Side-chain swaps in a minibinder for an HxlR family regulator

The target is an HxlR family transcriptional regulator from Actinomycetes.

Target sequence: MTRSRAQDPDVCGVTAAIAVIDGKWKTALLWVLESGPHRPGELRRQLPGLSEKVLTQTLREMEGDGLVHREVYDVRPLKTEYSLTPFGRDLSEALAPLSDWGHRRLERLAAAS

Starting minibinder: EDRPLTPEEVVEVFQKNGFTKEGALAFVKEIEKNPKMVKDFQILVKEVSPDKFIPAFFLFLRSFRAQ

Structure prediction before any mutation:
């Protein structure tokens, strides 16, 4: 069964957030892209376990979800950079409270032991 | 009962997830300045399933950004 993604105007925006949590590399890519635009090779150097094939597929999914923007610069040689969209940056910033909540849970587990 | 992971054991976790030994050691040394971060990371490594380490790790980092 094929499910619509963010390209369907009736799809709830929560779907993009769920896809980030469900993906292996999406939180990492949001993290790296917070510092600005990156070329694919720069992303791979910062995330060495991330193969070119998986990076390309993951960025395609994130572009489809409206989280990243791909820019092709008309320079020689052609240069492609990825950056966060405003929506992607908002999502990345929203992950901080979730992380803080998770750390408070860890502290509760440590205290209960 | 579970003892803290040694630096070597932490490096192994990172290497299984595709990070270099050098990068893993740099992370270990960086967090040693923050005992809370070390404690929370030790719990993370022991509790998170192997296939969730990457997303969990990059989520974990957000609580210590620009501390």
């Amino acid at each position: 069964m094929t499910r619509s993604r963010a390209q369907d105007p009736d799809v709830c925006g929560v779907t993009a957030a769920i896809a980030v949590i469900d993906g292996k590399w999406k939180t990492a890519l949001l993290w790296v892209l917070e510092s600005g635009p990156h070329r694919p090779g720069e992303l791979r150097r910062q995330l060495p376990g991330l193969s070119e094939k998986v990076l390309t597929q993951t960025l395609r999914e994130m572009e489809g979800d409206g989280l990243v923007h791909r820019e092709v610069y008309d320079v020689r040689p052609l240069k492609t950079e990825y950056s966060l969209t405003p929506f992607g940056r908002d999502l990345s910033e929203a992950l901080a409270p979730l992380s803080d909540w998770g750390h408070r849970r860890l502290e509760r587990l440590a205290a209960a032991s | 009962e579970d003892r803290p992971l040694t630096p070597e054991e932490v490096v192994e976790v990172f290497q299984k997830n595709g990070f270099t030994k050098e990068g893993a050691l740099a992370f270990v040394k960086e967090i040693e300045k923050n005992p809370k971060m070390v404690k929370d990371f030790q719990i993370l490594v022991k509790e998170v399933s192997p296939d969730k380490f990457i997303p969990a790790f990059f989520l974990f980092l957000r609580s210590f950004r620009a501390q």

All structures and binding outcomes here come from computed models of the complex, not from measurements.

1. The first mutant swaps R to K at position 65 of the binder, and predicted affinity is about unchanged. R65, on helix 4, lies against the target's W31 and forms a salt bridge with its E34. Lysine keeps both contacts, which suggests that either long, positively charged side chain serves here. The starting design remains the baseline, the best design so far, from which each mutant is made.

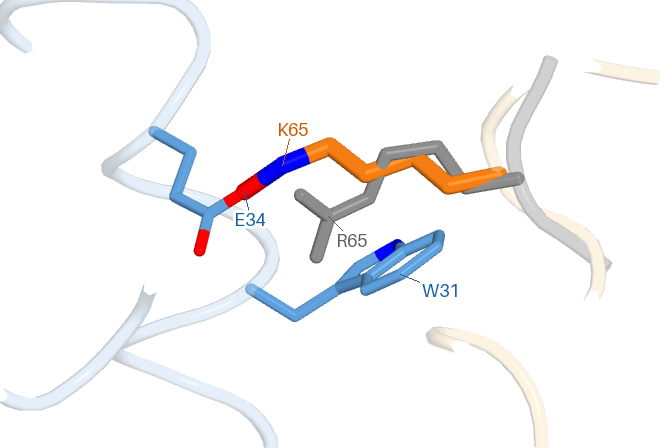
R to K at binder position 65 beside target W31 and E34, with the old side chain gray, the new one orange and target residues blue. Each close-up shows one of several predicted models, with close polar atoms joined by dashes; the text goes by what most predictions agree on, which may be fewer bonds.

2. Swapping R to A at position 62 and F to I at position 64 gives a poorer predicted binder. The binder's R62 touches target W31, L95 and A96, pairs with the charge of E34 and hydrogen-bonds to S92, while binder F64 rests on target H103. The mutant cannot be placed reliably on the target. Alanine is probably too short for arginine's contacts, but either swap could be responsible.

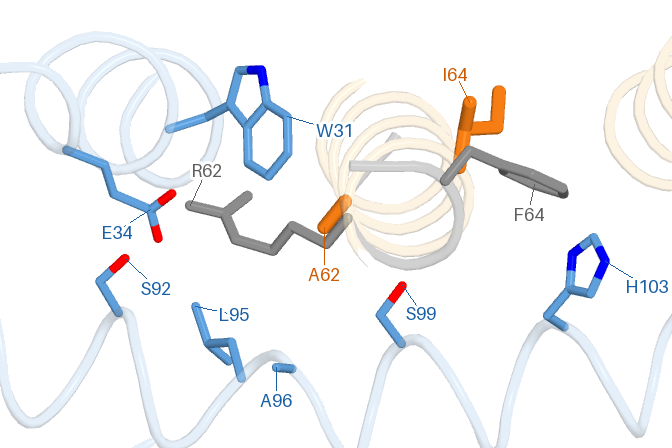
R to A at position 62 and F to I at position 64, with target W31, E34, S92, L95 and H103.

3. With P to L at position 55 and R to K at position 62, predicted affinity decreases. The binder's P55 sits against target K24, and its backbone hydrogen-bonds to target T27. The mutant's own contacts are uncertain, so we learn only that keeping a positive charge at 62 is not enough in this pair.

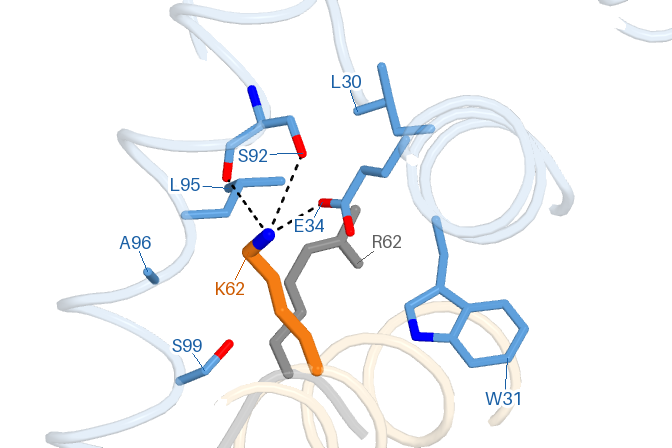
R to K at position 62, among target W31, E34, S92 and L95.

4. The mutant with F to V at position 58 is expected to be a weaker binder. The binder's F58 nestles among target T27, A28, W31 and L47, a largely nonpolar patch. With valine, the model finds no dependable binding position, plausibly because so small a side chain leaves the ring's space unfilled.

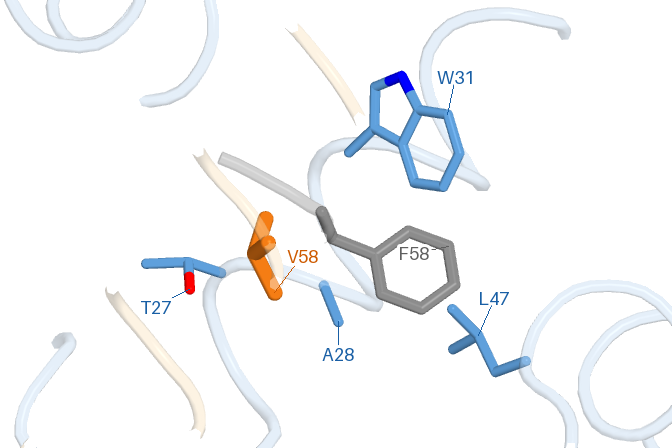
F to V at position 58, surrounded by target T27, A28, W31 and L47.

5. A single swap, P to I at position 55, is inferior by the score. Proline fits beside target K24 and T27, whereas the isoleucine complex is too uncertain to read. Isoleucine branches right next to the backbone, and that shape may be awkward here.

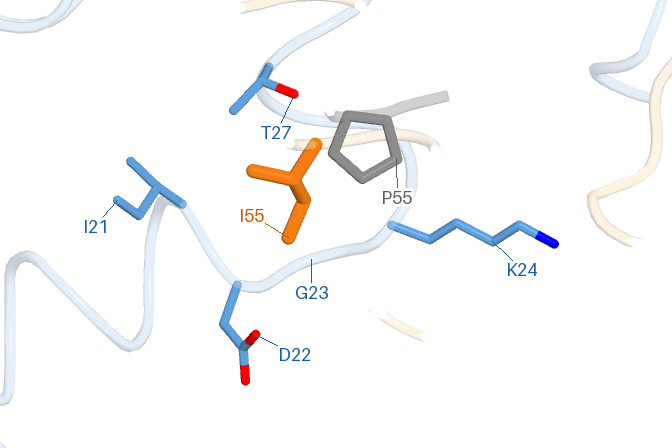
P to I at position 55, near target I21, K24 and T27.

6. Combining P to L at position 55 with R to F at position 62 leaves predicted affinity about level. Binder L55 touches target I21 and T27, giving up proline's contact with K24 and the backbone hydrogen bond. Binder F62 loses the salt bridge and hydrogen bond of arginine but lies against target L30, W31, E34, S92 and L95, and binder F60 and S63 gain contacts with target S99. Mutant 3 also has L55, so in that setting phenylalanine outperforms lysine at 62, perhaps because broad packing can stand in for polar bonds. Neither swap is kept.

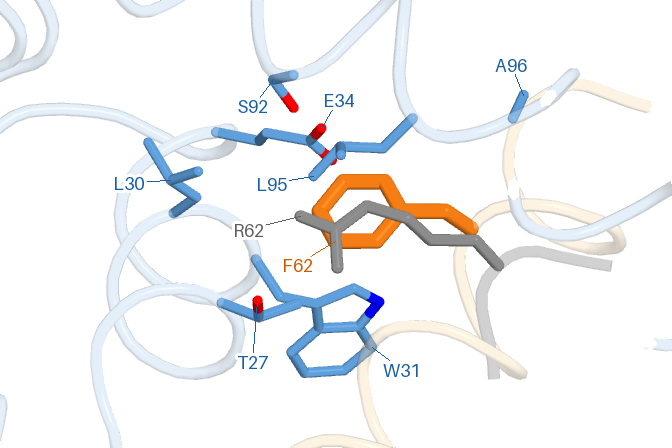
R to F at position 62, with target L30, W31, E34, S92 and L95.

7. Swapping P to D at position 55 and R to L at position 62 yields a poorer predicted binder, with no well-defined placement. Leucine has neither arginine's charge for target E34 nor the breadth of an aromatic ring, and aspartate brings a charge close to the target's nonpolar I21. Either could account for the loss.

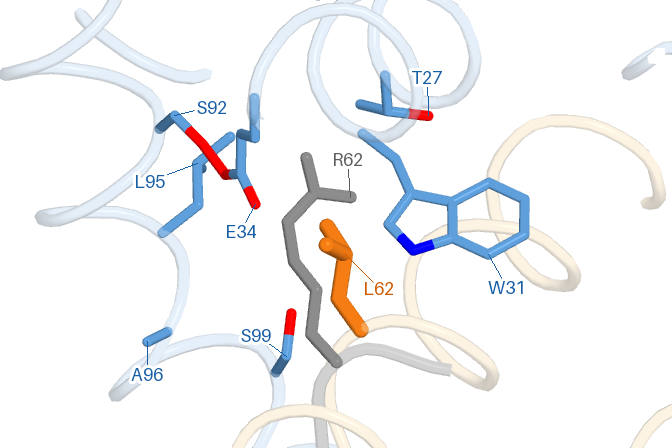
R to L at position 62, near target W31, E34, S92 and L95.

8. For T to I at position 20 together with R to V at position 62, predicted affinity decreases. The binder's T20 lies in a loop with no consistent target contact, while its R62 reaches both the target helix bearing W31 and the one bearing L95. The short valine is therefore the likelier cause, though the swaps are not separated and the new contacts are unresolved.

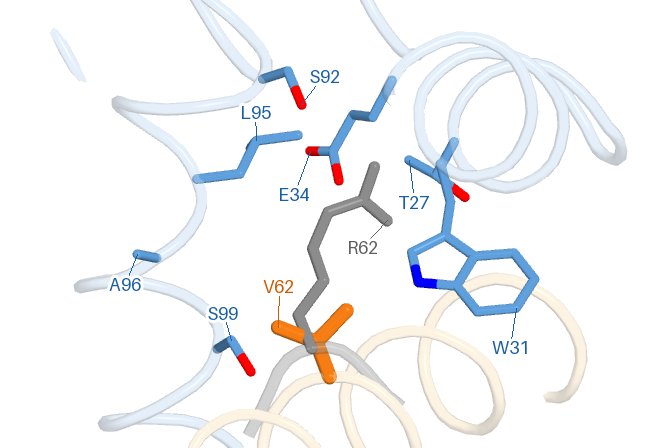
R to V at position 62, with target W31, E34, L95 and A96.

9. The mutant carrying I to W at position 54 and F to Q at position 60 is inferior by the score. In the baseline, binder I54 leans on target K24 and W25, and binder F60 meets target H103 through both packing and a backbone hydrogen bond. No trustworthy complex emerges for the mutant. Tryptophan may crowd the first site, or glutamine may be too polar for the second.

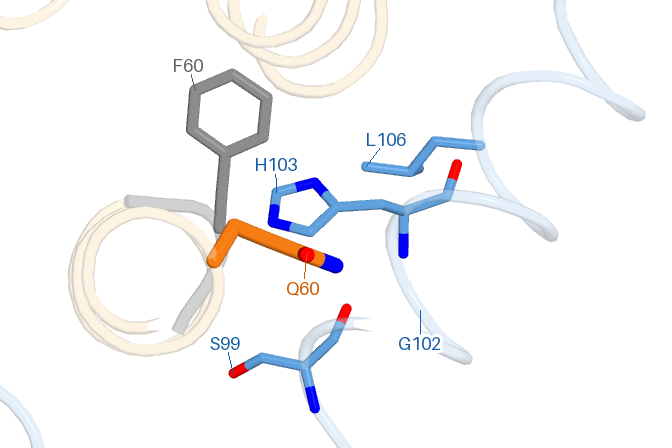
F to Q at position 60, beside target S99, H103 and L106.

10. Changing only F to D at position 60 is expected to give a weaker binder. The ring that lay against target H103 is gone, and the model no longer settles on a binding position. This isolates position 60 and suggests that it needs nonpolar bulk, whether for the interface or for the binder's own fold.

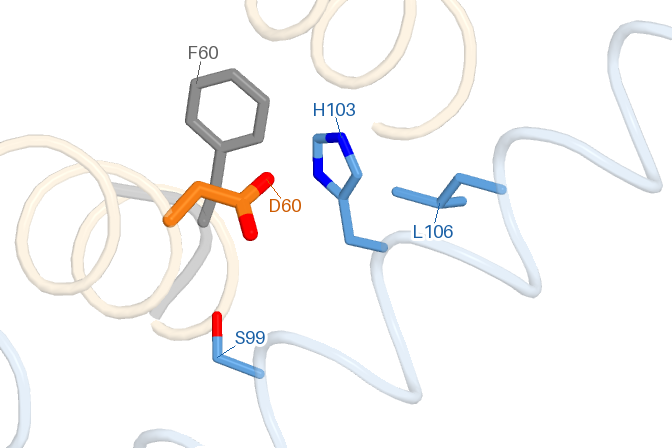
F to D at position 60, with target S99, H103 and L106.

11. After a swap of L to V at position 61, predicted affinity decreases. The binder's L61 presses on target W31, and the mutant's arrangement is unclear. Valine is also hydrophobic, but it is shorter and less comfortable in a helix, so reach or helix stability may be what suffers.

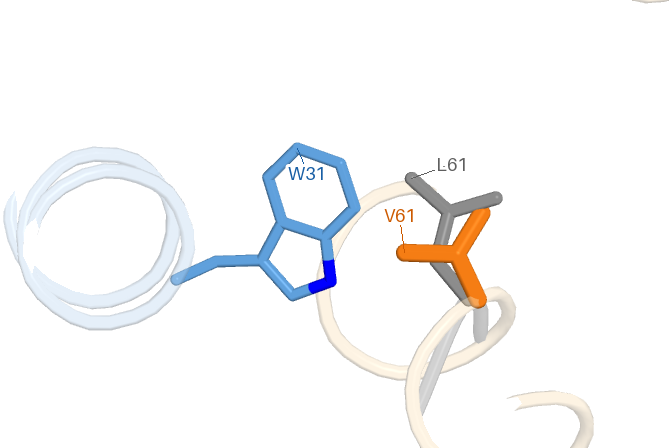
L to V at position 61, next to target W31.

12. Pairing D to I at position 40 with S to L at position 63 makes a poorer predicted binder. Binder D40 touches and hydrogen-bonds to target H103. Binder S63 also touches that histidine, and hydrogen-bonds to target S99 and D100. Leucine has no hydroxyl and needs more room, which could explain the result, but without a reliable model of this complex or a single swap, the cause stays open.

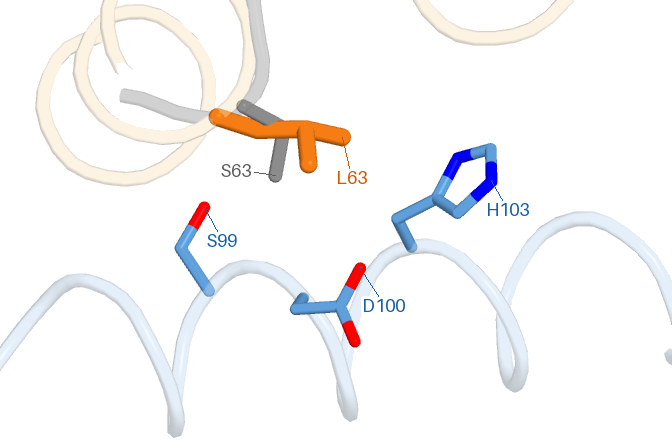
S to L at position 63, facing target S99, D100 and H103.

13. With I to W at position 54 and P to Q at position 55, the mutant is expected to be a weaker binder. The original pair contacts target K24, W25 and T27, while the new pair cannot be located with confidence. Both mutants containing W54 lose ground, which hints at excess bulk, although each carries a second swap. The baseline is still the starting design.

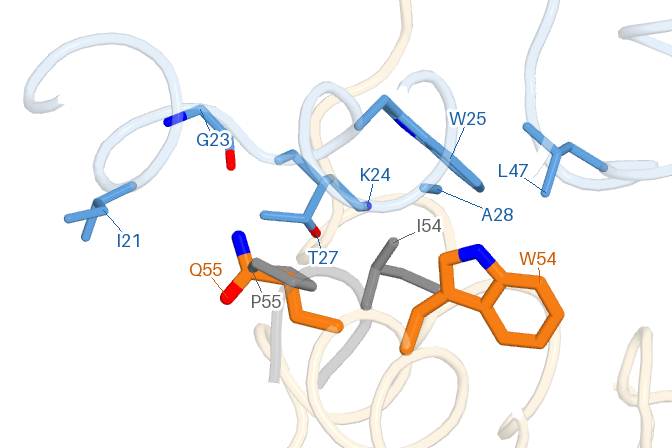
I to W at position 54 and P to Q at position 55, overlaid on the earlier design's pose near target K24, W25 and T27.

14. The swap of I to V at position 43 gives a better predicted binder. On the binder's helix 3, I43 touches only target L106, whereas V43 reaches L106, L109 and A110. Binder L44 and F60 also gain contact with target L106. A smaller side chain thus makes wider contact, probably because trimming it lets helix 3 settle closer to this nonpolar face. This mutant becomes the baseline.

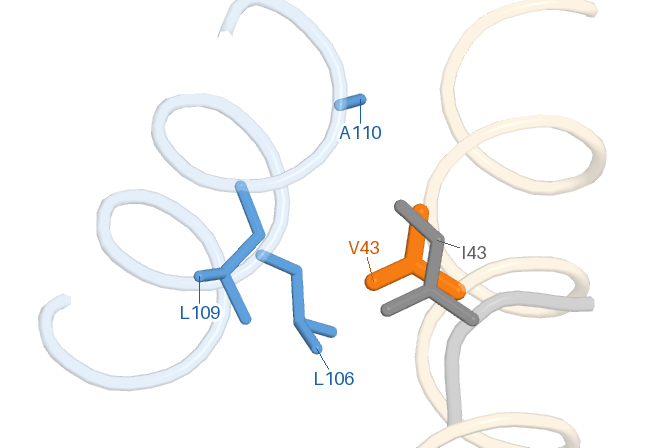
I to V at position 43, with target L106, L109 and A110.

15. Adding I to Q at position 54 and R to Y at position 65 produces a far poorer predicted binder, whose position on the target is uncertain. Glutamine puts a polar group where binder I54 lay against target K24 and W25, and tyrosine cannot reproduce the salt bridge from binder R65 to target E34. The swaps may loosen both ends of helix 4 together, though their shares are unknown. Both are dropped.

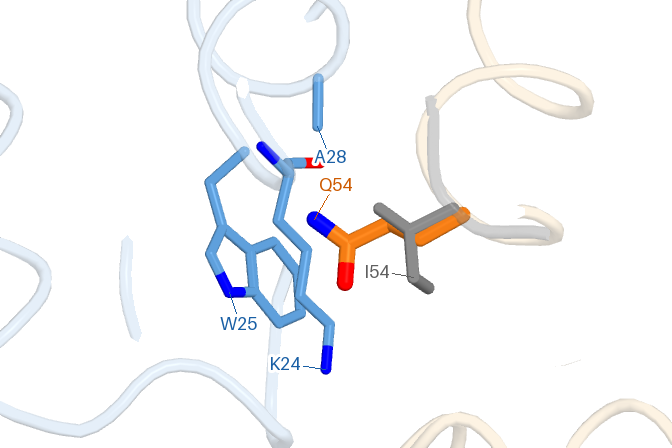
I to Q at position 54, superimposed on the earlier design's pose beside target K24, W25 and A28.

16. The mutant with D to L at position 40 and P to M at position 55 is superior by the score. Binder D40 hydrogen-bonds to target H103 but lies near the like charge of target E107. Leucine gives up the bond, removes that likely repulsion and lies against target H103, L106 and E107. Binder M55 trades proline's contact with target K24 for one with I21 and keeps the backbone bond to T27, so its flexible, unbranched chain may fit where isoleucine did not. Elsewhere, binder F19 gains target W25, binder L59 shifts its packing from target L98 and S99 to T27, and binder R62 loses a hydrogen bond to the backbone of target T27. Neither swap can be credited alone, and both join V43 in the baseline.

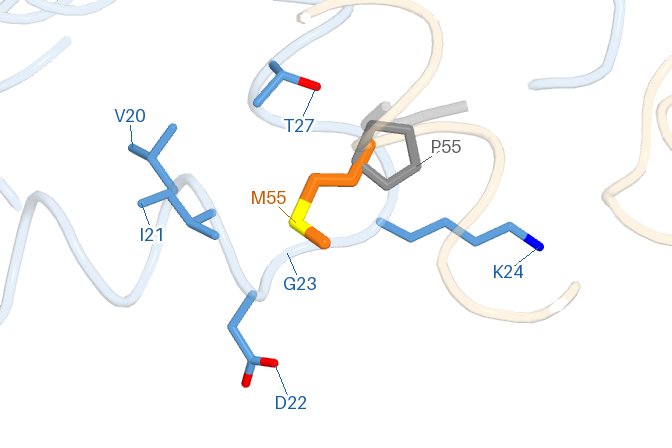
P to M at position 55, near target I21, K24 and T27.

17. With V to L at position 10 and F to I at position 19, predicted affinity increases greatly. Position 10, on the binder's helix 1, has no lasting target contact before or after. Binder I19 touches target W25 and P48 just as F19 did, and binder F27 newly meets target P48. These small differences do not explain so large a gain. The swaps may improve the binder's internal packing, but that is an inference. Both are kept.

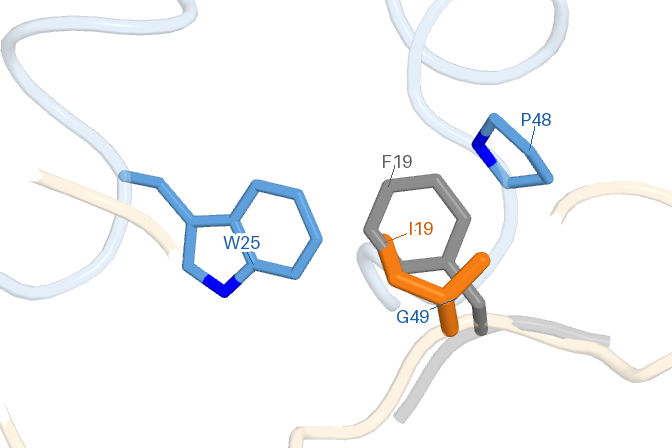
F to I at position 19, beside target W25, P48 and G49.

Mutant 17 is the best design overall, a far better predicted binder than the start, with a confidently modelled interface. It carries V to L at position 10, F to I at position 19, D to L at position 40, I to V at position 43 and P to M at position 55.

Final minibinder: EDRPLTPEELVEVFQKNGITKEGALAFVKEIEKNPKMVKLFQVLVKEVSPDKFIMAFFLFLRSFRAQ

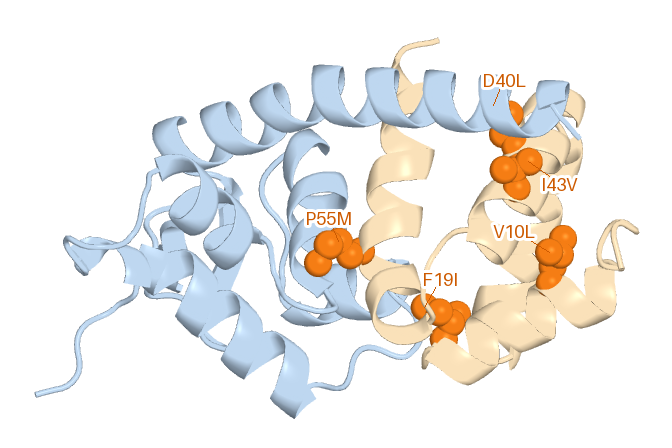
The whole final complex, with the target pale blue, the binder pale orange and the side chains that differ from the start as orange spheres.

For this target, the predictions favor a binder whose helix 4 presents large hydrophobic side chains: F58 in the patch formed by target T27, A28, W31 and L47, L61 on target W31, and F60 by target L106. Polar contacts flank them. Binder R62 and R65 pair with target E34, with lysine an acceptable substitute at 65 and phenylalanine tolerated at 62 alongside L55. Near target K24, W25 and T27, the favored binder residues are I54 and M55, and a small serine remains the choice at 63, although all three are tested only in pairs.

On helix 3, the models favor a compact valine at 43 against target L106, L109 and A110 and, together with M55, an uncharged leucine at 40 near target E107. Binder I19 and F27 cover target P48, with L10 possibly helping from within the fold. The predictions argue against shrinking binder positions 58 or 61, or placing aspartate at 60 or isoleucine at 55. Less certainly, since the evidence comes from paired swaps, they disfavor lysine or shorter aliphatic side chains at 62, tryptophan or glutamine at 54, aspartate or glutamine at 55, leucine at 63 and tyrosine at 65.